# Designing a minibinder against PhoB, one question at a time

A tryptophan, with its broad aromatic ring, is the most distinctive residue on a protein surface that mixes oily and charged side chains. It belongs to our target, the phosphate regulon transcriptional regulatory protein PhoB from Eubacteriales.

Target sequence, possibly a single domain: MWGNPSVNEYREFELKNVHIYCGSQSVEVSGNEIALTRLEYQFLVYLAEHENKAISREELLNEIWQIEYPIETRATDDTVKRLRKKLKEAQAQIQIETIRGFGFIIKKNKA

Starting minibinder, 84 residues: QGAFVAMIKGKTPSETVQIGDDFIAEMLKRDDGERILRRAIRDRRRWAEDNNLSDEMLDALAIFNARADAAIRILEERKAAAQQ

In silico complex, binder last:
Amino acid sequence: MWGNPSVNEYREFELKNVHIYCGSQSVEVSGNEIALTRLEYQFLVYLAEHENKAISREELLNEIWQIEYPIETRATDDTVKRLRKKLKEAQAQIQIETIRGFGFIIKKNKA
Amino acid sequence: QGAFVAMIKGKTPSETVQIGDDFIAEMLKRDDGERILRRAIRDRRRWAEDNNLSDEMLDALAIFNARADAAIRILEERKAAAQQ
Repeated sequence: MWGNPSVNEYREFELKNVHIYCGSQSVEVSGNEIALTRLEYQFLVYLAEHENKAISREELLNEIWQIEYPIETRATDDTVKRLRKKLKEAQAQIQIETIRGFGFIIKKNKA
Repeated sequence: QGAFVAMIKGKTPSETVQIGDDFIAEMLKRDDGERILRRAIRDRRRWAEDNNLSDEMLDALAIFNARADAAIRILEERKAAAQQ
């Protein structure tokens, strides 16, 4: 904590029981680290940075895979499917919803 | 199983990304590249559904899928331009 305030070098996100530590690129649910691939982690962080905001598939492709063309692909859906399963298995109190024809949104579950 | 799946069986995730990129580069040179890329995407999806692949391999396949779809867009645009 000494020195400069965090100038985004040590970003952390807390959404209910999910903790995202950007410095170590790790995620904990109820205090237990869950195993995400780098791609799954990147999707989670991006959506969490924009909680309650609908994020298009095109935006995810551009931000995470540096694909600058507007394309139709199911590749993002494949990654989100795996991420959802891991969050559900860990009993995370957040969910990623599909907005058909557009993209995805992350929300806190109702307690 | 398709020809792309045959090329990546037994490969590491890193090798799969490289094989995928080389495959896409070759398809961009072919008149039938779009058809071949669409088949490769379908075949690798079926293969992944039928096998218990590591999460890291699934990432490599997702990277291939996204890049192959981008190449398909390029090939579609070339075809449209050639018909005008």

Every complex here is modelled, and every binding outcome is predicted from those models rather than measured. Each round makes substitutions in the best binder so far, called the parent sequence, and is judged against it.

## Round 1

Q: Suppose we introduce p.Asp59Ser in binder helix 4. The starting design has no reliable placement on the target, so Asp59 has no known partners. What happens to binding?

A: Predicted binding decreases, and Asp59 stays. The variant cannot be placed reliably either, so no contact explains the cost of removing this negative charge.

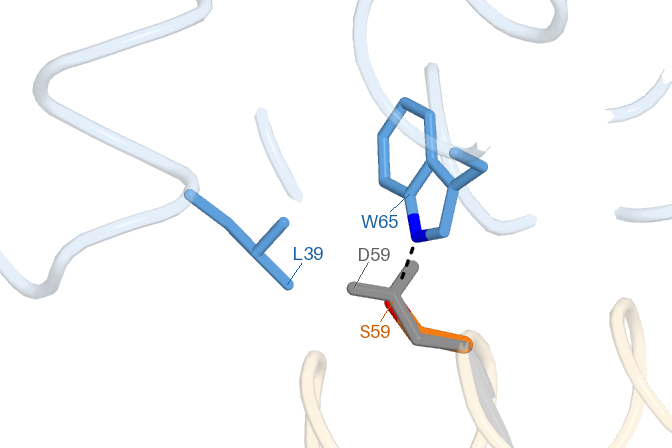
p.Asp59Ser near target Leu39 and Trp65, with the old binder laid onto the new pose, the old side chain gray, the new one orange and target residues blue. Throughout, dashed lines are the polar contacts of just the one model drawn; a bond that most other predictions lack is treated as absent in the text.

## Round 2

Q: Were the binder to carry p.Asp55Val/p.Ala62Asp/p.Asn65Gln/p.Ala66Ser, all at helix 4 positions with no established contacts, how would it fare?

A: Likely worse than the parent sequence, which stands. The binding mode remains uncertain, and the loss cannot be pinned on any one substitution.

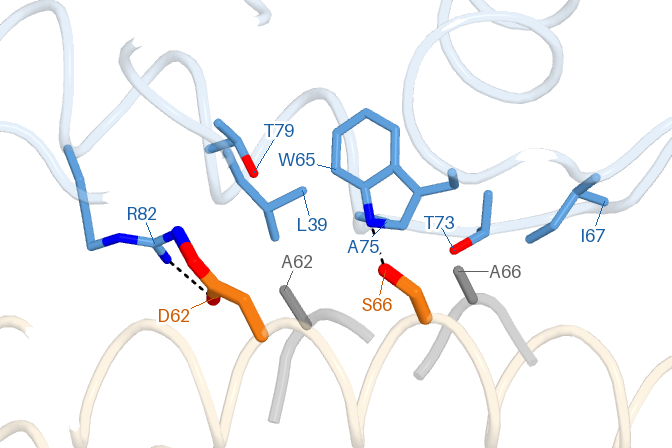
p.Ala66Ser and p.Ala62Asp among target residues including Leu39, Trp65, Ala75 and Arg82.

## Round 3

Q: Does binding get worse or better with p.Asp69Glu, which lengthens a helix 4 acid whose partners are still unknown?

A: Worse, the prediction says, so Asp69 stays. The charge is unchanged, which suggests that length matters, though there is no trustworthy structure to show why.

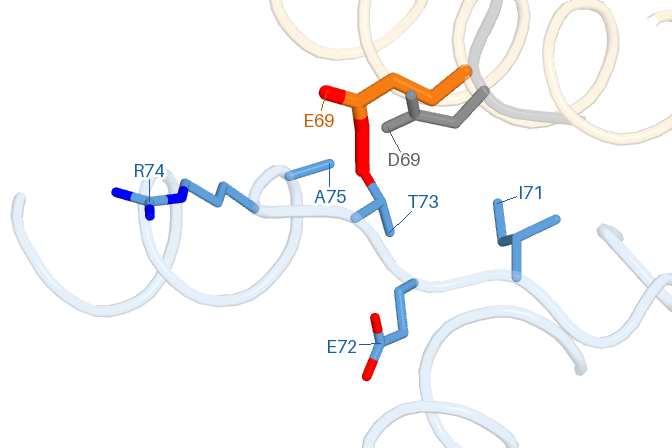
p.Asp69Glu beside the target stretch from Ile71 to Ala75.

## Round 4

Q: Does p.Arg73Met, which trades a charged helix 4 residue with undefined contacts for an oily one, sacrifice binding strength?

A: No, predicted strength is about the same. The binder still has no settled position, and with nothing gained the parent sequence keeps Arg73.

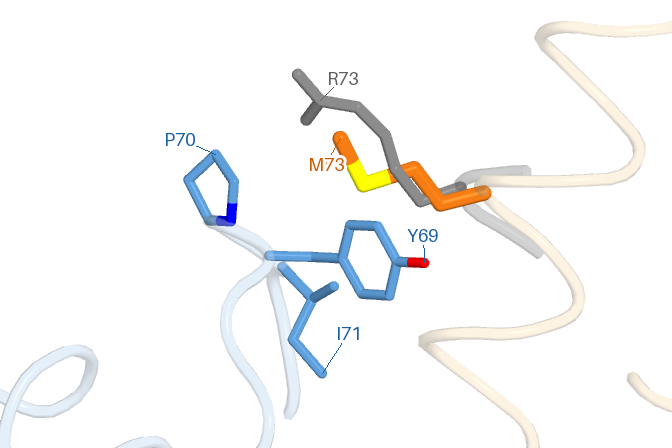
p.Arg73Met beside target Tyr69, Pro70 and Ile71.

## Round 5

Q: The bar is a binder at least as good as the parent sequence. Does p.Asn65Asp clear it, by turning a helix 4 amide with no known partners into an acid?

A: Yes, and it is predicted to surpass it by far. Asp65 is carried forward, and the binder now takes up a well-defined position. Oddly, the new acid lies near target Asp78, where like charges should repel, so its own contacts do not explain the gain.

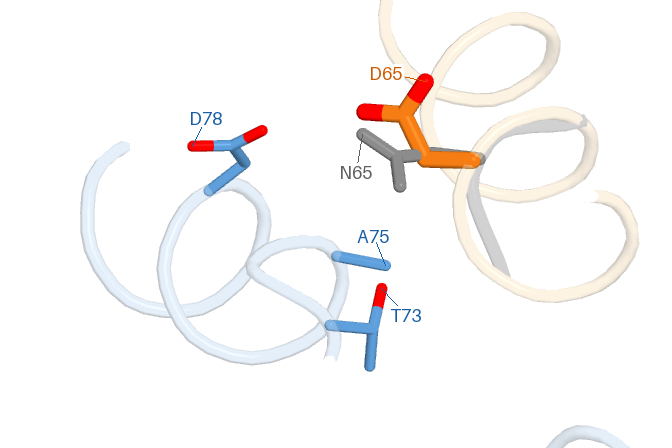
p.Asn65Asp with target Thr73, Ala75 and Asp78.

## Round 6

Q: Suppose we introduce p.Asp59Glu. Binder Asp59 now hydrogen-bonds to target Thr37, rests against Thr37 and Leu39, and forms a salt bridge with target Arg82, with target Glu40 nearby. What happens to binding?

A: Predicted binding decreases sharply, and the defined placement is lost. Asp59 stays. Glutamate keeps the charge, so its extra carbon probably pushes the carboxylate out of register with these partners.

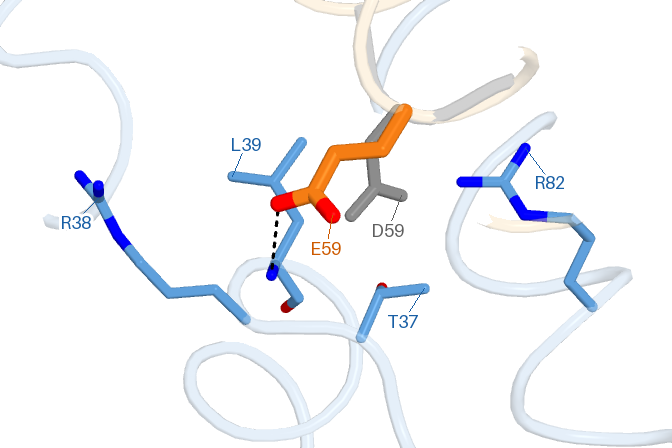
p.Asp59Glu with target Thr37, Arg38, Leu39 and Arg82.

## Round 7

Q: How would a binder carrying p.Arg44Val/p.Arg45Thr/p.Leu58Phe/p.Asp69Gln fare? Both helix 3 arginines form salt bridges with target Asp78, and Arg45 also leans on target Arg74. In helix 4, Leu58 meets target Arg82, while Asp69 touches target Glu72 and hydrogen-bonds to target Thr73.

A: Likely worse than the parent sequence, which stands. Val44 has no lasting contact, Thr45 grazes target Arg74, and Phe58 still meets target Arg82. Gln69 shifts to target Ile71 and Glu72, hydrogen-bonding to the latter's backbone. The lost salt bridges are a plausible cause, but other contacts change along helix 4 too.

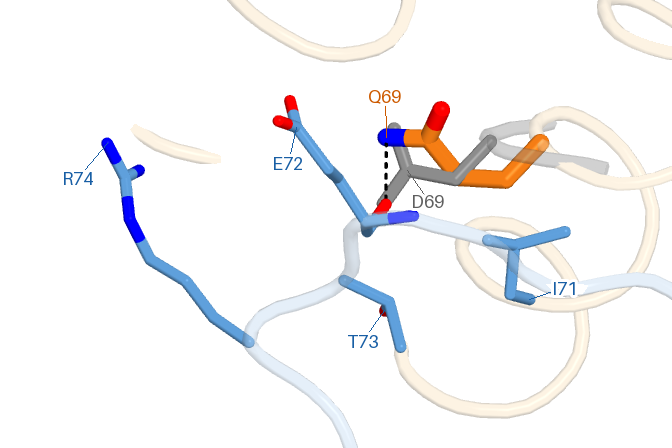
p.Asp69Gln with target Ile71, Glu72, Thr73 and Arg74.

## Round 8

Q: Does binding get worse or better with p.Asp55Ile/p.Asp65Arg/p.Ala66Val/p.Ile74Phe in helix 4? Binder Asp55 forms a salt bridge with target Lys86, Asp65 sits near target Asp78, Ala66 lies against target Trp65, and Ile74 brushes target Tyr69.

A: Far worse, by prediction, and none is kept. No dependable complex emerges, even though arginine looks like a natural partner for target Asp78. A lost salt bridge or crowding at the tryptophan could contribute.

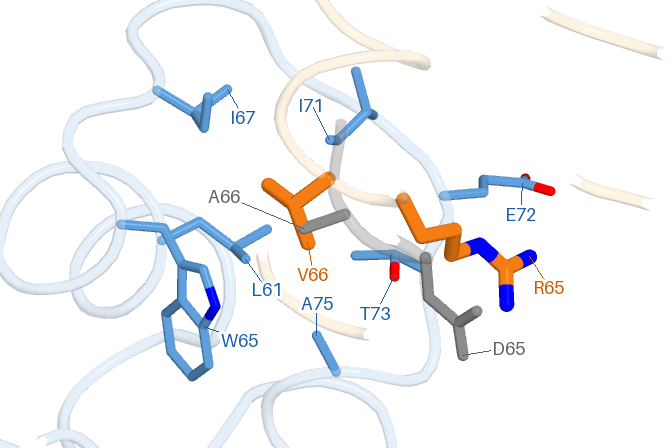
p.Ala66Val and p.Asp65Arg among target residues including Trp65, Ile67, Thr73 and Ala75.

## Round 9

Q: Does p.Asp69Gln on its own sacrifice binding strength? Binder Asp69 rests against target loop residues Glu72 and Thr73, hydrogen-bonding to the threonine.

A: Yes, much predicted strength is sacrificed, and the placement becomes uncertain. Asp69 stays. Glutamine and glutamate have both lost here, hinting at limited room. The same substitution sat in a less damaged variant in round 7, so effects need not simply add.

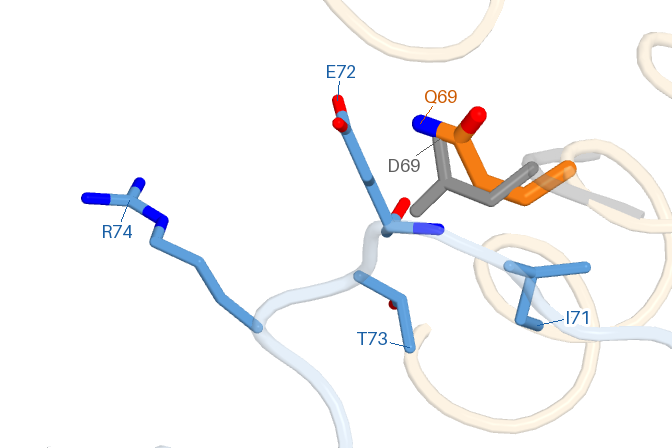
p.Asp69Gln beside the target stretch from Ile71 to Arg74.

## Round 10

Q: Does p.Arg45Glu at least match the parent sequence? In helix 3, Arg45 forms a salt bridge with target Asp78 and lies against the similarly charged target Arg74.

A: No, it is predicted to fall short, and Arg45 stays. Glu45 only skims target Arg74, while binder Asp69 and Ala70 lose touch with target Glu72 and Tyr69, respectively. Pairing with the target's acid is apparently worth more than relieving repulsion from its arginine.

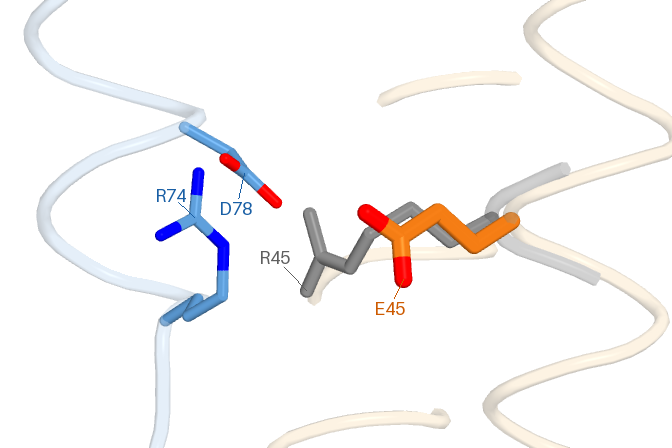
p.Arg45Glu with target Arg74 and Asp78.

## Round 11

Q: Suppose we introduce p.Arg44Asn/p.Arg45Glu/p.Glu56Thr/p.Asp59Tyr. The arginines pair with target Asp78, Glu56 in helix 4 grazes target Thr37, and Asp59 engages target Thr37, Leu39 and Arg82. What happens to binding?

A: Predicted binding decreases greatly, with no clear docking position, and the parent sequence stands. Stripping salt bridges from both helices is a likely cause, though the substitutions' shares cannot be separated.

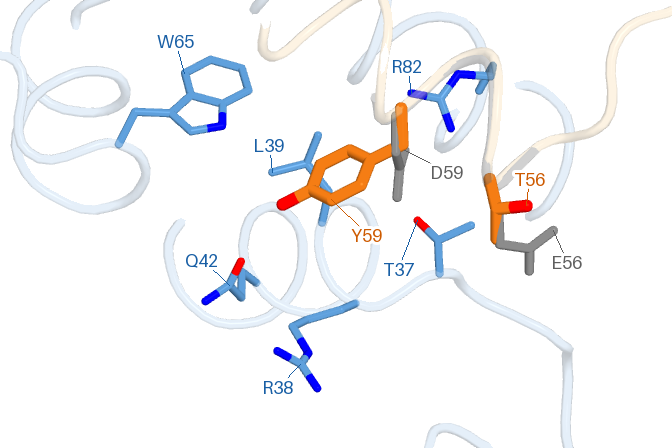
p.Asp59Tyr and p.Glu56Thr, with the variant laid onto the earlier design's pose, near target residues including Thr37, Leu39 and Arg82.

## Round 12

Q: Were helix 4 to carry p.Leu58Asn/p.Asp65Asn/p.Ala66Val/p.Ala70Gly, how would the binder fare? Leu58 touches target Arg82, Asp65 neighbours target Asp78, Ala66 meets target Trp65, and Ala70 sits against target Tyr69 and Ile71.

A: Likely far worse than the parent sequence, which is retained. The model no longer settles on a binding mode. Undoing round 5's gain is the obvious suspect, but the other substitutions may add to the damage.

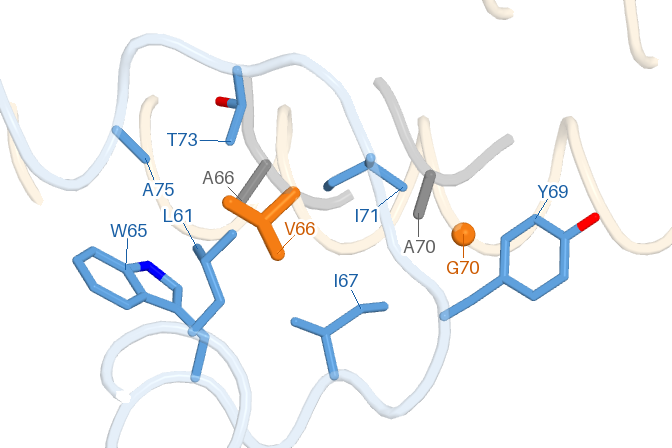
p.Ala66Val and p.Ala70Gly among target residues including Trp65, Ile67, Tyr69 and Ile71.

## Round 13

Q: Does binding get worse or better with p.Asp55Arg/p.Asp65Tyr/p.Ala66Gly/p.Ala70Met? In order, these helix 4 residues face target Lys86, Asp78, Trp65, and the loop bearing Tyr69 and Ile71.

A: Much worse, the prediction says, and all are dropped. With no credible placement, reasons are guesses: Arg55 may repel target Lys86, and Gly66 lacks the methyl group that met the tryptophan.

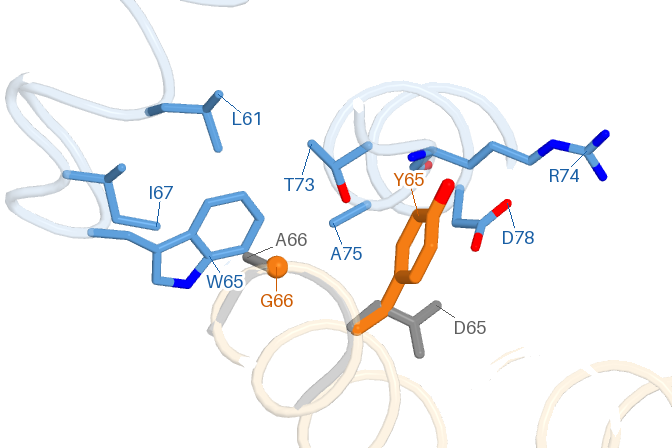
p.Asp65Tyr and p.Ala66Gly, with the variant laid onto the earlier design's pose, near target residues including Trp65, Thr73 and Asp78.

## Round 14

Q: Does p.Asp59Thr sacrifice binding strength? It replaces the binder acid that links target Thr37, Leu39 and Arg82.

A: Yes, predicted strength drops steeply and the complex becomes ill-defined. Asp59 stays. Threonine can hydrogen-bond but cannot form a salt bridge. Together with the serine and glutamate results, this suggests that the site needs both aspartate's charge and its short reach.

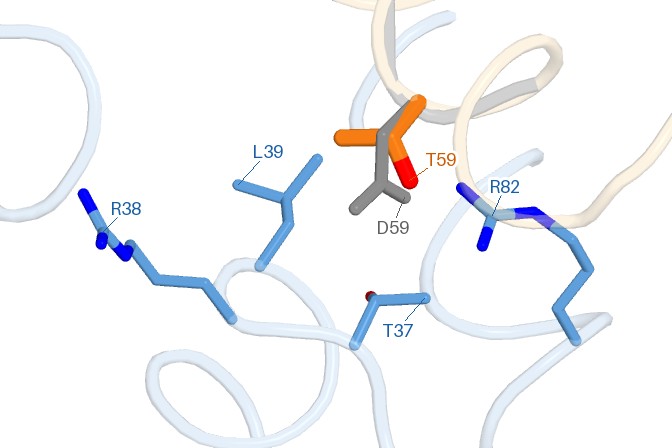
p.Asp59Thr, with the variant laid onto the earlier design's pose, near target Thr37, Arg38, Leu39 and Arg82.

## Round 15

Q: Does p.Asp69Gly clear the bar set by the parent sequence? It removes the side chain that touches target Glu72 and hydrogen-bonds to target Thr73.

A: Yes, and by a wide predicted margin, so Gly69 is carried forward. It only brushes target Ile71 and Glu72, and binder Ala70 lets go of target Ile71. However, Glu56 now rests on target Thr37, Ala62 meets target Ala75, and Asp59 gains a hydrogen bond to the backbone of target Leu39. Less bulk beside the loop may let the whole helix seat better.

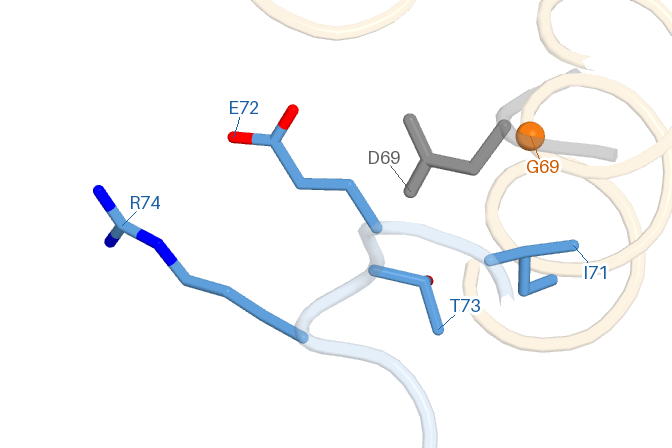
p.Asp69Gly with target Ile71, Glu72, Thr73 and Arg74.

## Round 16

Q: Suppose we introduce p.Gln1His/p.Ala6Gln/p.Met57Leu/p.Gly69Tyr. Binder Gln1 in the opening loop, Ala6 in helix 1 and Met57 in helix 4 make no lasting target contact, while Gly69 skims target Ile71 and Glu72. What happens to binding?

A: Predicted binding decreases heavily, the binder loses its clear position, and nothing is kept. A tyrosine crowding the target loop would fit the earlier results at binder position 69, although this round does not isolate it.

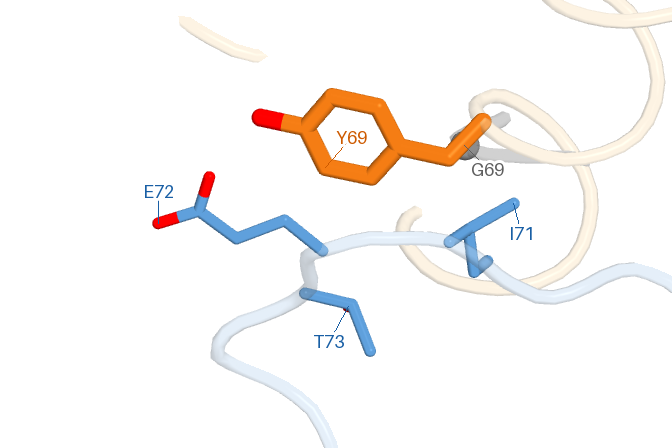
p.Gly69Tyr with target Ile71, Glu72 and Thr73.

## Round 17

Q: How would a binder carrying p.Ala6Asp/p.Glu49Asp/p.Leu58His/p.Glu77Asp fare? Leu58 lies against target Arg82. The others, in helices 1, 3 and 4 respectively, have no consistent contact with the target.

A: Likely better than the parent sequence, so all four are carried forward. His58 lies against target Arg82 as leucine did, and the new aspartates stay out of steady contact. The contacts do not explain the gain, and no single substitution can claim it.

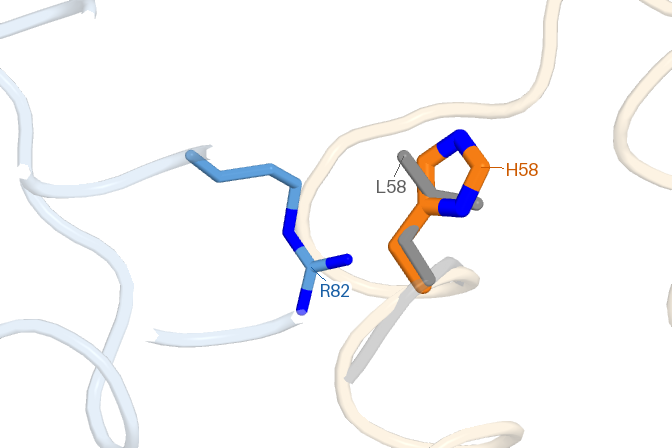
p.Leu58His with target Arg82.

## Round 18

Q: Does binding get worse or better with p.Gly69Pro, at the helix 4 glycine that lightly touches target Ile71 and Glu72?

A: Far worse, by prediction, so Gly69 stays. Proline presses on both residues, and binder Asp65 gains a backbone hydrogen bond to target Thr73, but binder Ile63 loses target Trp65. Proline adds bulk and lacks the amide hydrogen a helix relies on, so it probably distorts or displaces helix 4.

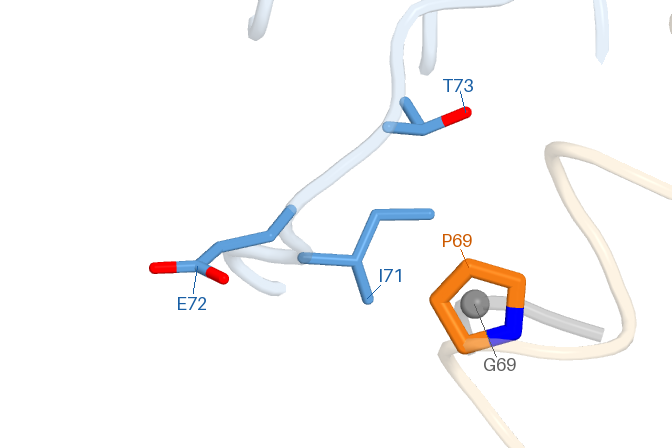
p.Gly69Pro with target Ile71, Glu72 and Thr73.

## What this target wants from a binder

The best design comes from round 17 and is predicted to bind far better than the start, in a confidently modelled complex. It carries p.Ala6Asp/p.Glu49Asp/p.Leu58His/p.Asn65Asp/p.Asp69Gly/p.Glu77Asp.

Final sequence: QGAFVDMIKGKTPSETVQIGDDFIAEMLKRDDGERILRRAIRDRRRWADDNNLSDEMHDALAIFDARAGAAIRILEDRKAAAQQ

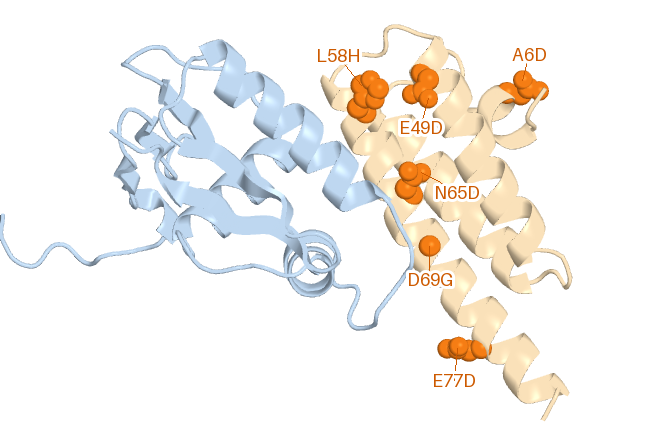
The whole final complex, with the target pale blue, the binder pale orange and side chains that differ from the start as orange spheres.

The predictions favor an interface carried by binder helix 4, and single substitutions support three of its positions. Position 59 needs aspartate, a short acid that meets target Thr37, Leu39 and Arg82. Position 65 does far better as aspartate than as asparagine, for reasons the contacts leave open. Position 69 does best as glycine among the residues tried, probably because it leaves room for the target loop.

The favored design also pairs opposite charges: Arg44 and Arg45 of helix 3 with target Asp78, and Asp55 with target Lys86. Glu56 and His58 rest on target Thr37 and Arg82, respectively. Nonpolar Ile63 and Ala66 cover target Trp65, Ala62 meets target Ala75, and Ala70 meets target Ile67 and Tyr69. Those alanines change only alongside other residues, so the case for keeping them is suggestive. Binder Arg73 reaches target Tyr69 and Pro70, although methionine does about as well in the starting design.

The predictions argue against lengthening or neutralizing binder Asp59, reversing the charge of Arg45, and placing a long side chain or proline at position 69.